# Recognizing the Helical Face of Cmr5

Cmr5 is a small, largely helical subunit of the type III-B CRISPR effector complex, an RNA-guided assembly that targets foreign RNA. The target here was the Cmr5 protein from a member of the Bacteroidaceae.

Target sequence: MKIKNEYIQKAVEALTQSAIVVNEGYNSVFKGYISGLGASIIQAGLLPSVILYENSPSSRDDKGKVIDAIVYMLVHQFQYTGLKDTSLSNYIISEHLNGNEYKLLLDINEALVAIKLALRMFNSQED

The site was built from three stretches of the target. The first ran from S40 to A44 and the second from L46 to N55, both helical, with G45 in the loop between them. The third was the helical stretch from I92 to E101. L46, L47, P48, I51, L52, I92, I93 and L97 made much of this surface greasy. Polar character came from S40, Q43, N55 and H96, and a negative charge from E101.

The binder was a minibinder of 65 residues, which met the target through its first and third helices.

Starting binder sequence: MSKEKKELLEKELEKAYDRAVKRLEENGDDLEEDLEEAYNEFLESGSLKALIALVMAIVDIFNSS

Folding the sequences together gives this model.
């Protein structure tokens, strides 16, 4: 599947706004966290994986930043404007009850792909 | 935890648990007590701590092969 250039440009904004990318660089752990979320959605399910990332213990809140980047994409590229008023996990529950969870799942996966590709444009930094 | 949140989590995690058990069987591995205990604790308590432990246990099974 080919990702649109506009998605990649929006993902660059998402990475910067979430503070994953700072000064054109990112901590190398974020590559693993982004890939790990994608795998976890397949293995454990969408809602459990989002809750895990929203609530991971970390002094830097690195997994929470991955959620923030996805939310940015959903709001600003995919037009999920209602998401501004709630957490992603609560929004998933709401979309499930409205019968729209599958579309949201597909859009979350597209956002993850765009974010992963956009990250290649920046410098990986070791701690 | 809301009833709707708990029901959706239980639905998704039951499927994920079944896949994890199948993976262990396919590998010739025994059912891990930690996985079964995490699943039962989540069903009984519905707590965030139990949820996190269960998700991590499931992911670990798929990462250990």
């Amino acid at each position: 599947m080919k990702i649109k250039n506009e998605y990649i440009q929006k993902a660059v904004e998402a990475l910067t706004q979430s503070a994953i990318v700072v000064n054109e660089g990112y901590n190398s752990v974020f590559k693993g966290y982004i890939s790990g979320l994608g795998a976890s959605i397949i293995q454990a399910g969408l809602l459990p994986s989002v809750i895990l990332y929203e609530n991971s213990p970390s002094s830097r809140d690195d997994k929470g930043k991955v959620i923030d980047a996805i939310v940015y994409m959903l709001v600003h590229q995919f037009q999920y404007t209602g998401l501004k008023d709630t957490s992603l996990s609560n929004y998933i529950i709401s979309e499930h009850l409205n019968g729209n969870e599958y579309k949201l799942l597909l859009d979350i996966n597209e956002a993850l792909v765009a974010i992963k590709l956009a990250l290649r444009m920046f410098n990986s930094q070791e701690d | 935890m809301s009833k709707e949140k708990k029901e959706l989590l239980e639905k998704e995690l039951e499927k994920a648990y079944d896949r994890a058990v199948k993976r262990l069987e396919e590998n010739g591995d025994d059912l891990e007590e930690d996985l079964e205990e995490a699943y039962n604790e989540f069903l009984e308590s519905g707590s965030l701590k139990a949820l996190i432990a269960l998700v991590m246990a499931i992911v670990d099974i798929f990462n250990s092969s």

The structures and the effects on binding described here were all computed, and none has been tested in the laboratory. At each step, one or two mutations were made in the parent, meaning the best design so far, and the result replaced the parent only if it was predicted to bind better.

## Step 1: L9A/I52L

For the binder carrying L9A/I52L, the predicted association with the target was on par with the parent, which was kept. L9, on the binder's first helix, had packed against the target's L47, P48 and I51; A9 only grazed them. On the third helix, L52 held the same contact with the target's L52 that I52 had made. K5 gained hydrogen bonds to S89 and N90, while E4 lost its contact with L97. These gains may have offset the smaller side chain at position 9, but the paired mutations cannot be separated.

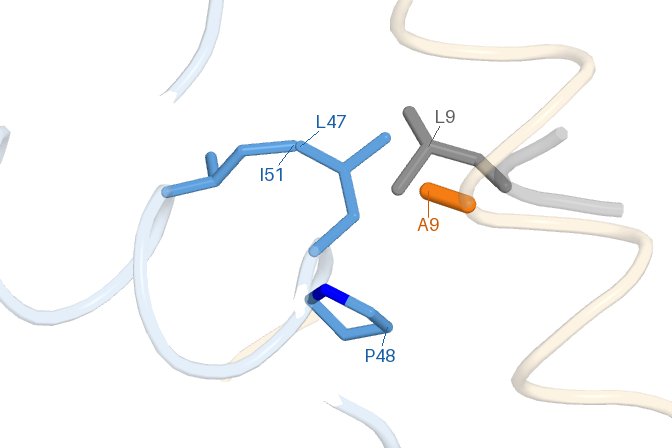
Close-up of L9A, with the old side chain in gray, the new one in orange and the target's L47, P48 and I51 in blue. These views use one predicted model apiece and draw its polar contacts as dashes; the description keeps to bonds found in a majority of the models.

## Step 2: I58S

Carrying I58S, the complex with the target was predicted to be far less stable than the parent, so I58 stayed. This residue of the third helix had made only light contact with the target's Q43 and A44. With S58, the model no longer placed the binder dependably. Replacing a greasy side chain with a small polar one probably removed hydrophobic support, though such slight contacts do not by themselves explain so large a loss.

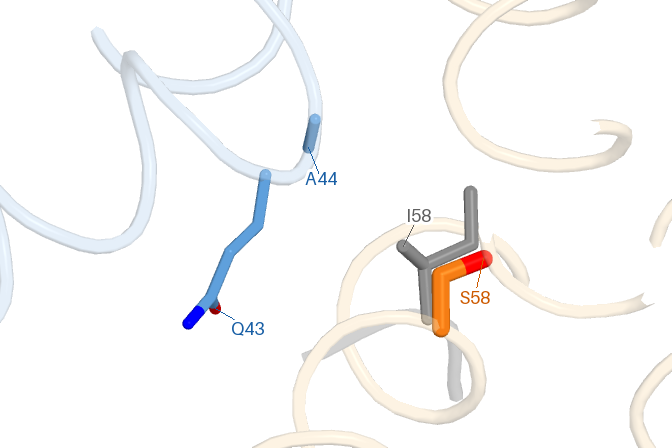
Close-up of I58S, laid onto the earlier design's pose, with the target's Q43 and A44.

## Step 3: E12D/F62A

Consider E12D/F62A, which was predicted to worsen binding; the parent was retained. The side chain of E12, midway along the first helix, had hydrogen-bonded to the backbone of the target's L46 and L47 and rested on P48, despite lying near the like-charged E101. D12 touched G45 and P48 but lost both hydrogen bonds and still faced E101. On the third helix, A62 kept the contact with Q43 that F62 had made. The shorter acid probably reached the backbone less well, but the loss of the aromatic ring may also have contributed.

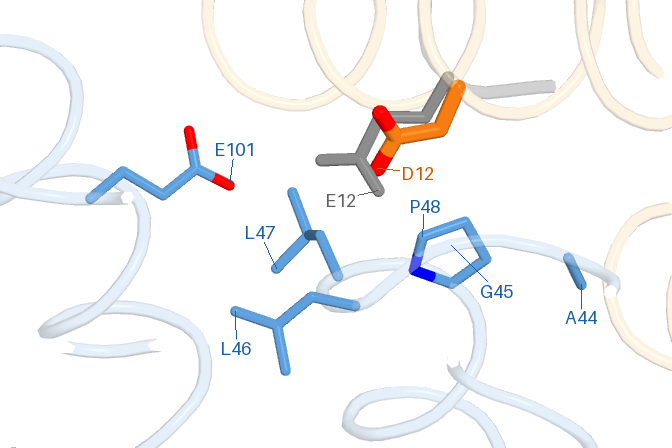
Close-up of E12D, with the target's A44, G45, L46, L47, P48 and E101.

## Step 4: L8W/F62N

My guess, from the computed models, is that L8W/F62N weakened binding greatly, and neither mutation was kept. L8, on the first helix, had packed against the target's L47 and H96, while F62, on the third, had lain against Q43. The modeled variant had no reliable placement on the target, so no new contacts can be read for W8 or N62. A bulky ring at position 8 and a polar group in place of an aromatic one at position 62 are both plausible causes. The pair does not tell them apart.

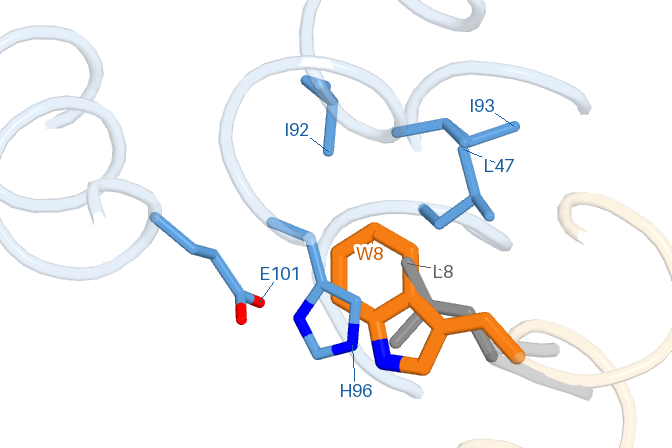
Close-up of L8W, with the target's L47, I92, I93, H96 and E101.

## Step 5: E12G

For the binder carrying E12G, the predicted association with the target was strongly disfavored relative to the parent, and E12 remained. Glycine has no side chain beyond a hydrogen, and G12 made no lasting contact with the target. The hydrogen bonds to the backbone of L46 and L47 were gone, as was the contact with P48. Removing the negative charge near E101 evidently did not make up for this in the model. The likely reason is the loss of everything the side chain had contributed.

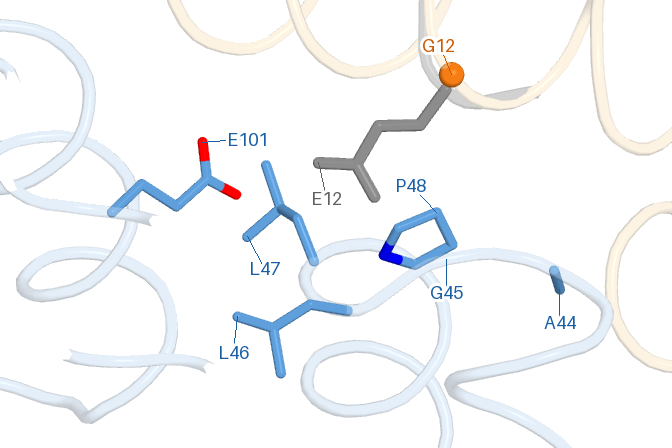
Close-up of E12G, with the target's A44, G45, L46, L47, P48 and E101.

## Step 6: L9I/E12M

Carrying L9I/E12M, the complex with the target was predicted to be less stable than the parent, which stood unchanged. The binder settled in a shifted position. I9 left L47, P48 and I51 for I93, and M12 gave up the backbone hydrogen bonds and P48 for L47, I92, I93 and H96. L8 gained I93 and L97 but lost L47, and E4 lost L97. K5 exchanged its packing on I93 for a hydrogen bond to N90. Greasy contact was still plentiful, so the cost may have lain in the lost hydrogen bonds, though either mutation could have driven the shift.

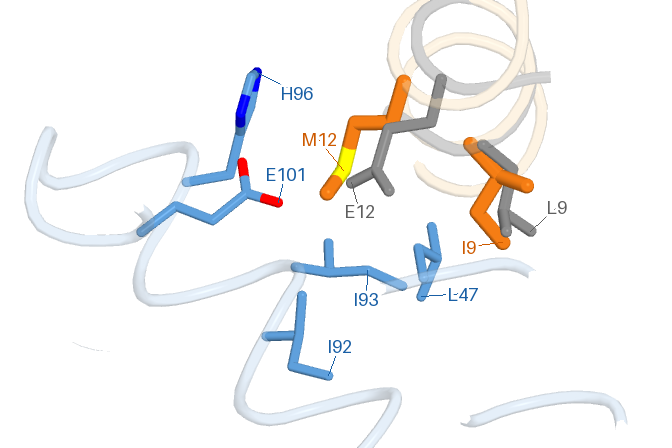
Close-up of E12M and L9I, with the old binder laid onto the new pose and the target's L47, I92, I93, H96 and E101.

## Step 7: L8N/L51I

Consider L8N/L51I, which was predicted to worsen binding severely; both leucines were kept. L8 had packed against the target's L47 and H96 from the first helix, and L51 against I51 from the third. The variant's modeled placement could not be trusted, leaving no contacts to compare. Asparagine is polar and shorter than leucine, a poor match for a greasy neighbor such as L47, and this probably hurt. The part played by I51 on the binder remains unknown.

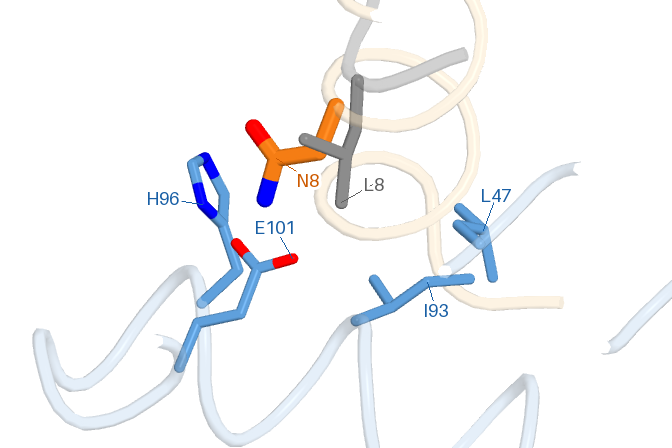
Close-up of L8N, laid onto the earlier design's pose, with the target's L47, I93, H96 and E101.

## Step 8: E12Y

My guess, from the computed models, is that E12Y left binding about unchanged, so the parent was not replaced. The side chain of E12 had bonded to the backbone of L46 and L47. Y12 instead spread across G45, L46, L47, P48 and E101, and formed a hydrogen bond with E101. An uncharged aromatic residue could thus meet the acid without like-charge repulsion. That benefit, together with the broader contact, may have balanced the lost backbone hydrogen bonds.

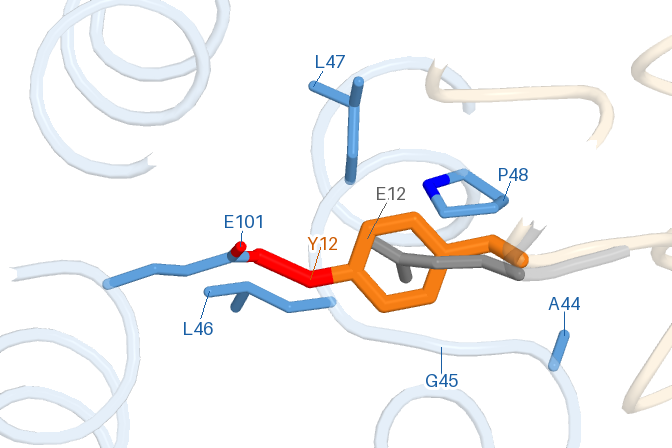
Close-up of E12Y, with the target's A44, G45, L46, L47, P48 and E101.

## Step 9: E4W

For the binder carrying E4W, the predicted association with the target was disfavored relative to the parent, and E4 was retained. Near the start of the first helix, E4 had packed against the target's L97, and W4 did the same. The large aromatic ring brought no additional target contact, and the negative charge was lost. The listed contacts do not explain the decline.

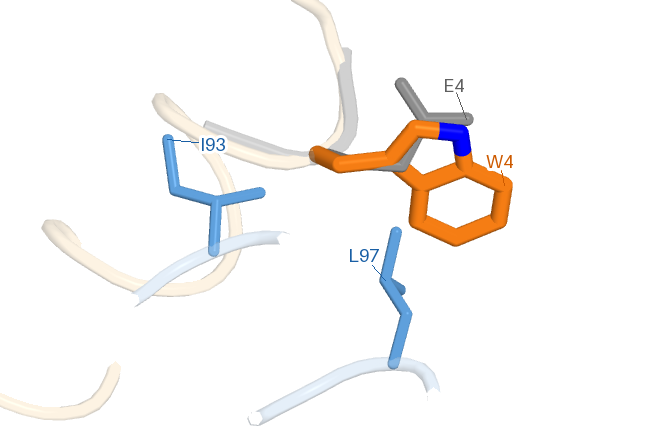
Close-up of E4W, with the target's I93 and L97.

## Step 10: L8Q

Carrying L8Q, the complex with the target was predicted to be less stable than the parent, so L8 was kept. Q8 still touched L47 and H96 and even gained a hydrogen bond to E101. Elsewhere, K5 gained a hydrogen bond to N90, while V55 on the third helix exchanged P48 for A44. The probable cost was placing a polar amide where leucine had offered a greasy surface to L47, a cost the new hydrogen bonds did not repay.

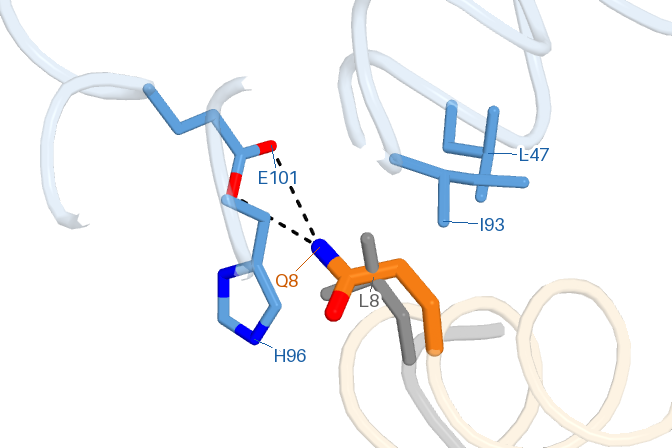
Close-up of L8Q, with the target's L47, I93, H96 and E101.

## Step 11: K5I

Consider K5I, which was predicted to worsen binding; K5 stayed in the parent. The lysine, on the first helix, had packed against the target's I93, and I5 kept that contact. However, E4 lost its contact with L97, and E12 lost its hydrogen bond to the backbone of L46. Isoleucine suits a greasy neighbor but carries no positive charge. The weakened contacts nearby may account for the result better than anything at position 5 itself.

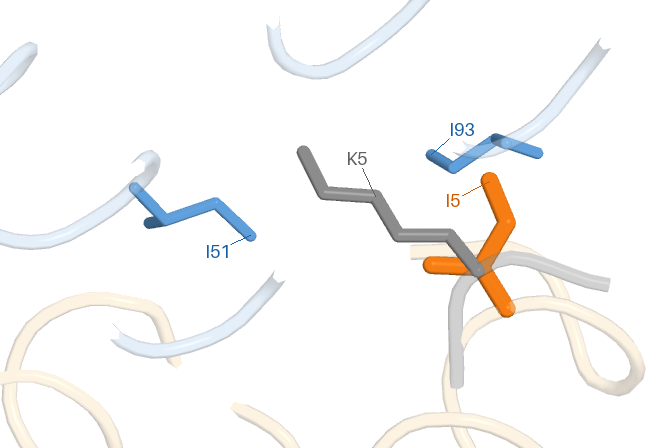
Close-up of K5I, with the target's I51 and I93.

## Step 12: L51V

My guess, from the computed models, is that L51V strengthened binding, and the mutation was carried forward into a new parent. L51, on the third helix, had packed against the target's I51, whereas the smaller V51 only brushed it. Around it, I52 gained contact with N55, V55 with A44, and M56 with L52. A slimmer side chain may have let its neighbors settle closer to the target, so that a weaker contact at one position accompanied better ones beside it.

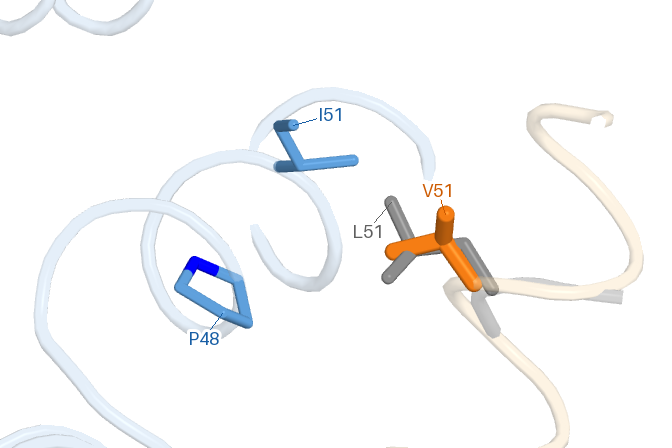
Close-up of L51V, with the target's P48 and I51.

## Step 13: L9V

For the binder carrying L9V in addition to L51V, the predicted association with the target was disfavored relative to the parent, and L9 was kept. V9 held on to L47 but lost P48 and I51. K5 gained hydrogen bonds to S89 and N90, as it had in L9A/I52L, yet here they did not prevent a decline. The shorter side chain probably covered less of the greasy surface. Size alone is not a full account, since the still smaller A9 had come out level when paired with I52L.

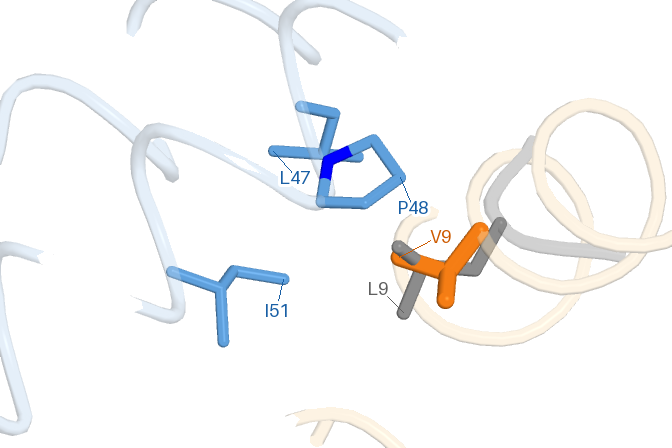
Close-up of L9V, with the target's L47, P48 and I51.

## Step 14: F62Y

Carrying F62Y, the complex with the target was predicted to be more stable than the parent, and Y62 joined V51 in the new parent. Near the end of the third helix, F62 had lain against the target's Q43, and Y62 did likewise. No contact was gained or lost, so the contacts do not explain the improvement. Tyrosine keeps the aromatic ring and adds a hydroxyl, which may simply be more at ease beside a polar residue.

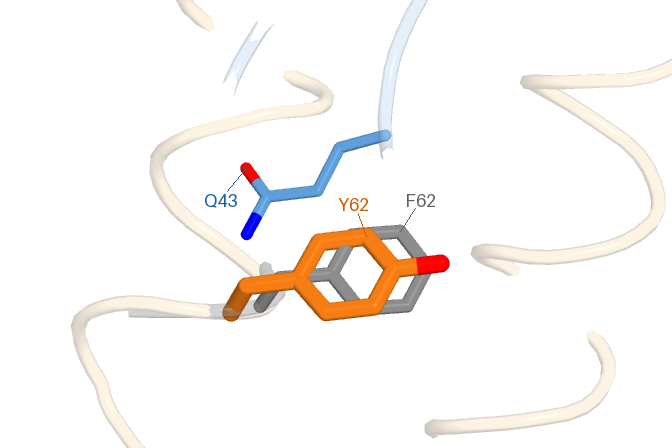
Close-up of F62Y, with the target's Q43.

## Step 15: V59Q

Consider V59Q, which was predicted to leave binding about where it was; the parent kept V59. On the third helix, V59 had packed against the target's S40, and Q59 formed a hydrogen bond with it instead. Nearby, I58 moved its contact from A44 to Q43. Glutamine suits a polar serine, but the new hydrogen bond probably did no more than replace the packing that was lost.

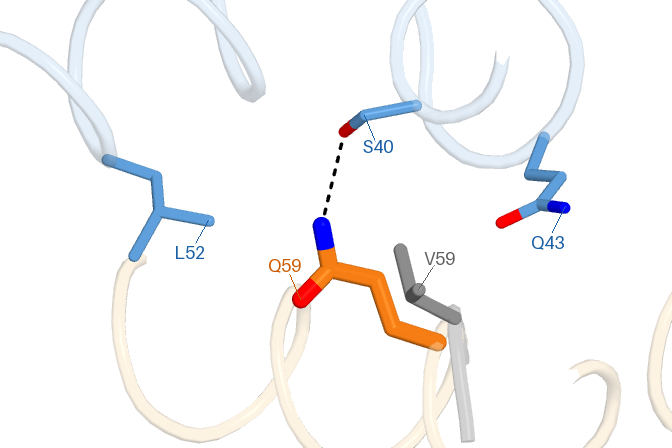
Close-up of V59Q, with the target's S40, Q43 and L52.

## Step 16: L13V

My guess, from the computed models, is that L13V weakened binding greatly, and L13 was retained. This first-helix residue had packed against the target's P48, and V13 still did. The damage appeared around it: E12 lost its hydrogen bonds to the backbone of both L46 and L47, and E4 lost L97. The smaller side chain may have left the first helix less well seated.

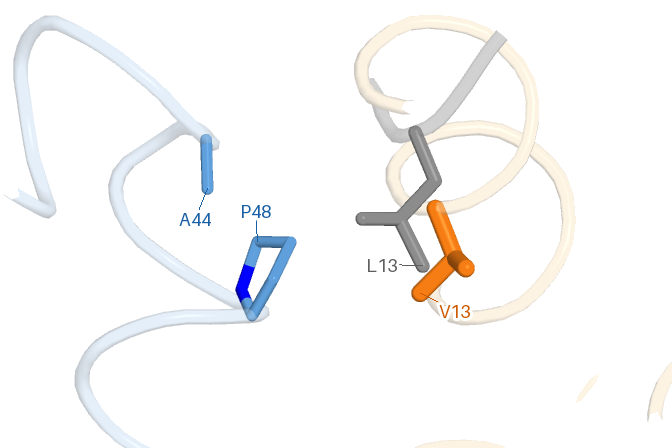
Close-up of L13V, with the target's A44 and P48.

## Step 17: K6R/E12Q

For the binder carrying K6R/E12Q, the predicted association with the target was favored over the parent, and both mutations were adopted. Neither K6 nor R6, on the first helix, made a lasting contact with the target. Q12 kept the hydrogen bond to the backbone of L47 and the contact with P48, gave up the one to L46, and gained a hydrogen bond to E101. Replacing a negative charge with a neutral amide probably eased the repulsion from E101. The contacts point to Q12, but a share for R6 cannot be excluded.

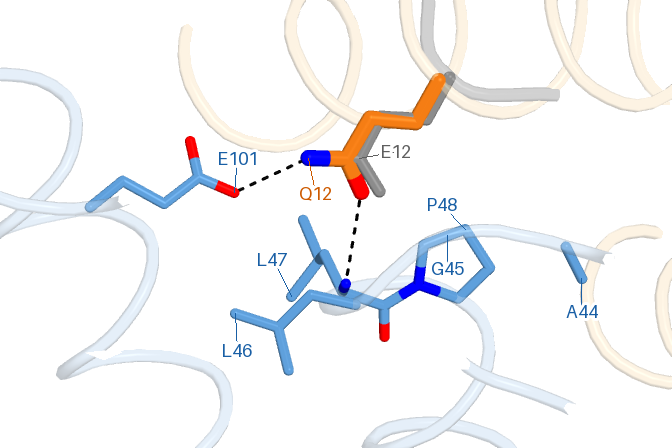
Close-up of E12Q, with the target's A44, G45, L46, L47, P48 and E101.

## The final design

The best design carried K6R, E12Q, L51V and F62Y, and was predicted to bind far better than the starting binder.

Final binder sequence: MSKEKRELLEKQLEKAYDRAVKRLEENGDDLEEDLEEAYNEFLESGSLKAVIALVMAIVDIYNSS

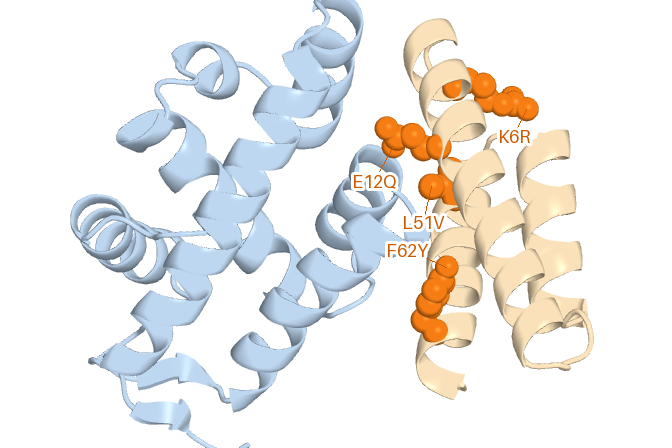
The whole final complex, with the target in pale blue, the binder in pale orange and the side chains that differ from the start as orange spheres.

## What this target wants from a binder

The predictions favor a greasy first helix with one well-chosen polar residue. At position 8, leucine suited L47 and H96: glutamine alone was worse, and asparagine and tryptophan fared badly in pairs. Leucine at 13 mattered too, since even valine was costly. Leucine is also the safer choice at 9, although alanine held level alongside I52L.

Position 12 needs a side chain that can reach the backbone near L47 or hydrogen-bond to E101, preferably without a negative charge. Glutamine did both in an improved pair, and tyrosine held level through E101. Glycine failed, while aspartate and methionine fell short in pairs. At positions 4 and 5, the original glutamate and lysine outperformed the tryptophan and isoleucine tried there.

On the third helix, the predictions favor valine at 51, where less bulk accompanied better contacts nearby, and tyrosine at 62 beside Q43. Position 58 should stay greasy, whereas 59 tolerated either valine or glutamine next to S40. L48 and V55 also touched the target but were never varied, so their importance is untested.

What to avoid is polar replacement of L8 or I58, trimming L13, and stripping position 12 of its side chain. Nor is a new contact a reliable sign of gain: Q8 added a hydrogen bond and was still predicted to bind less well.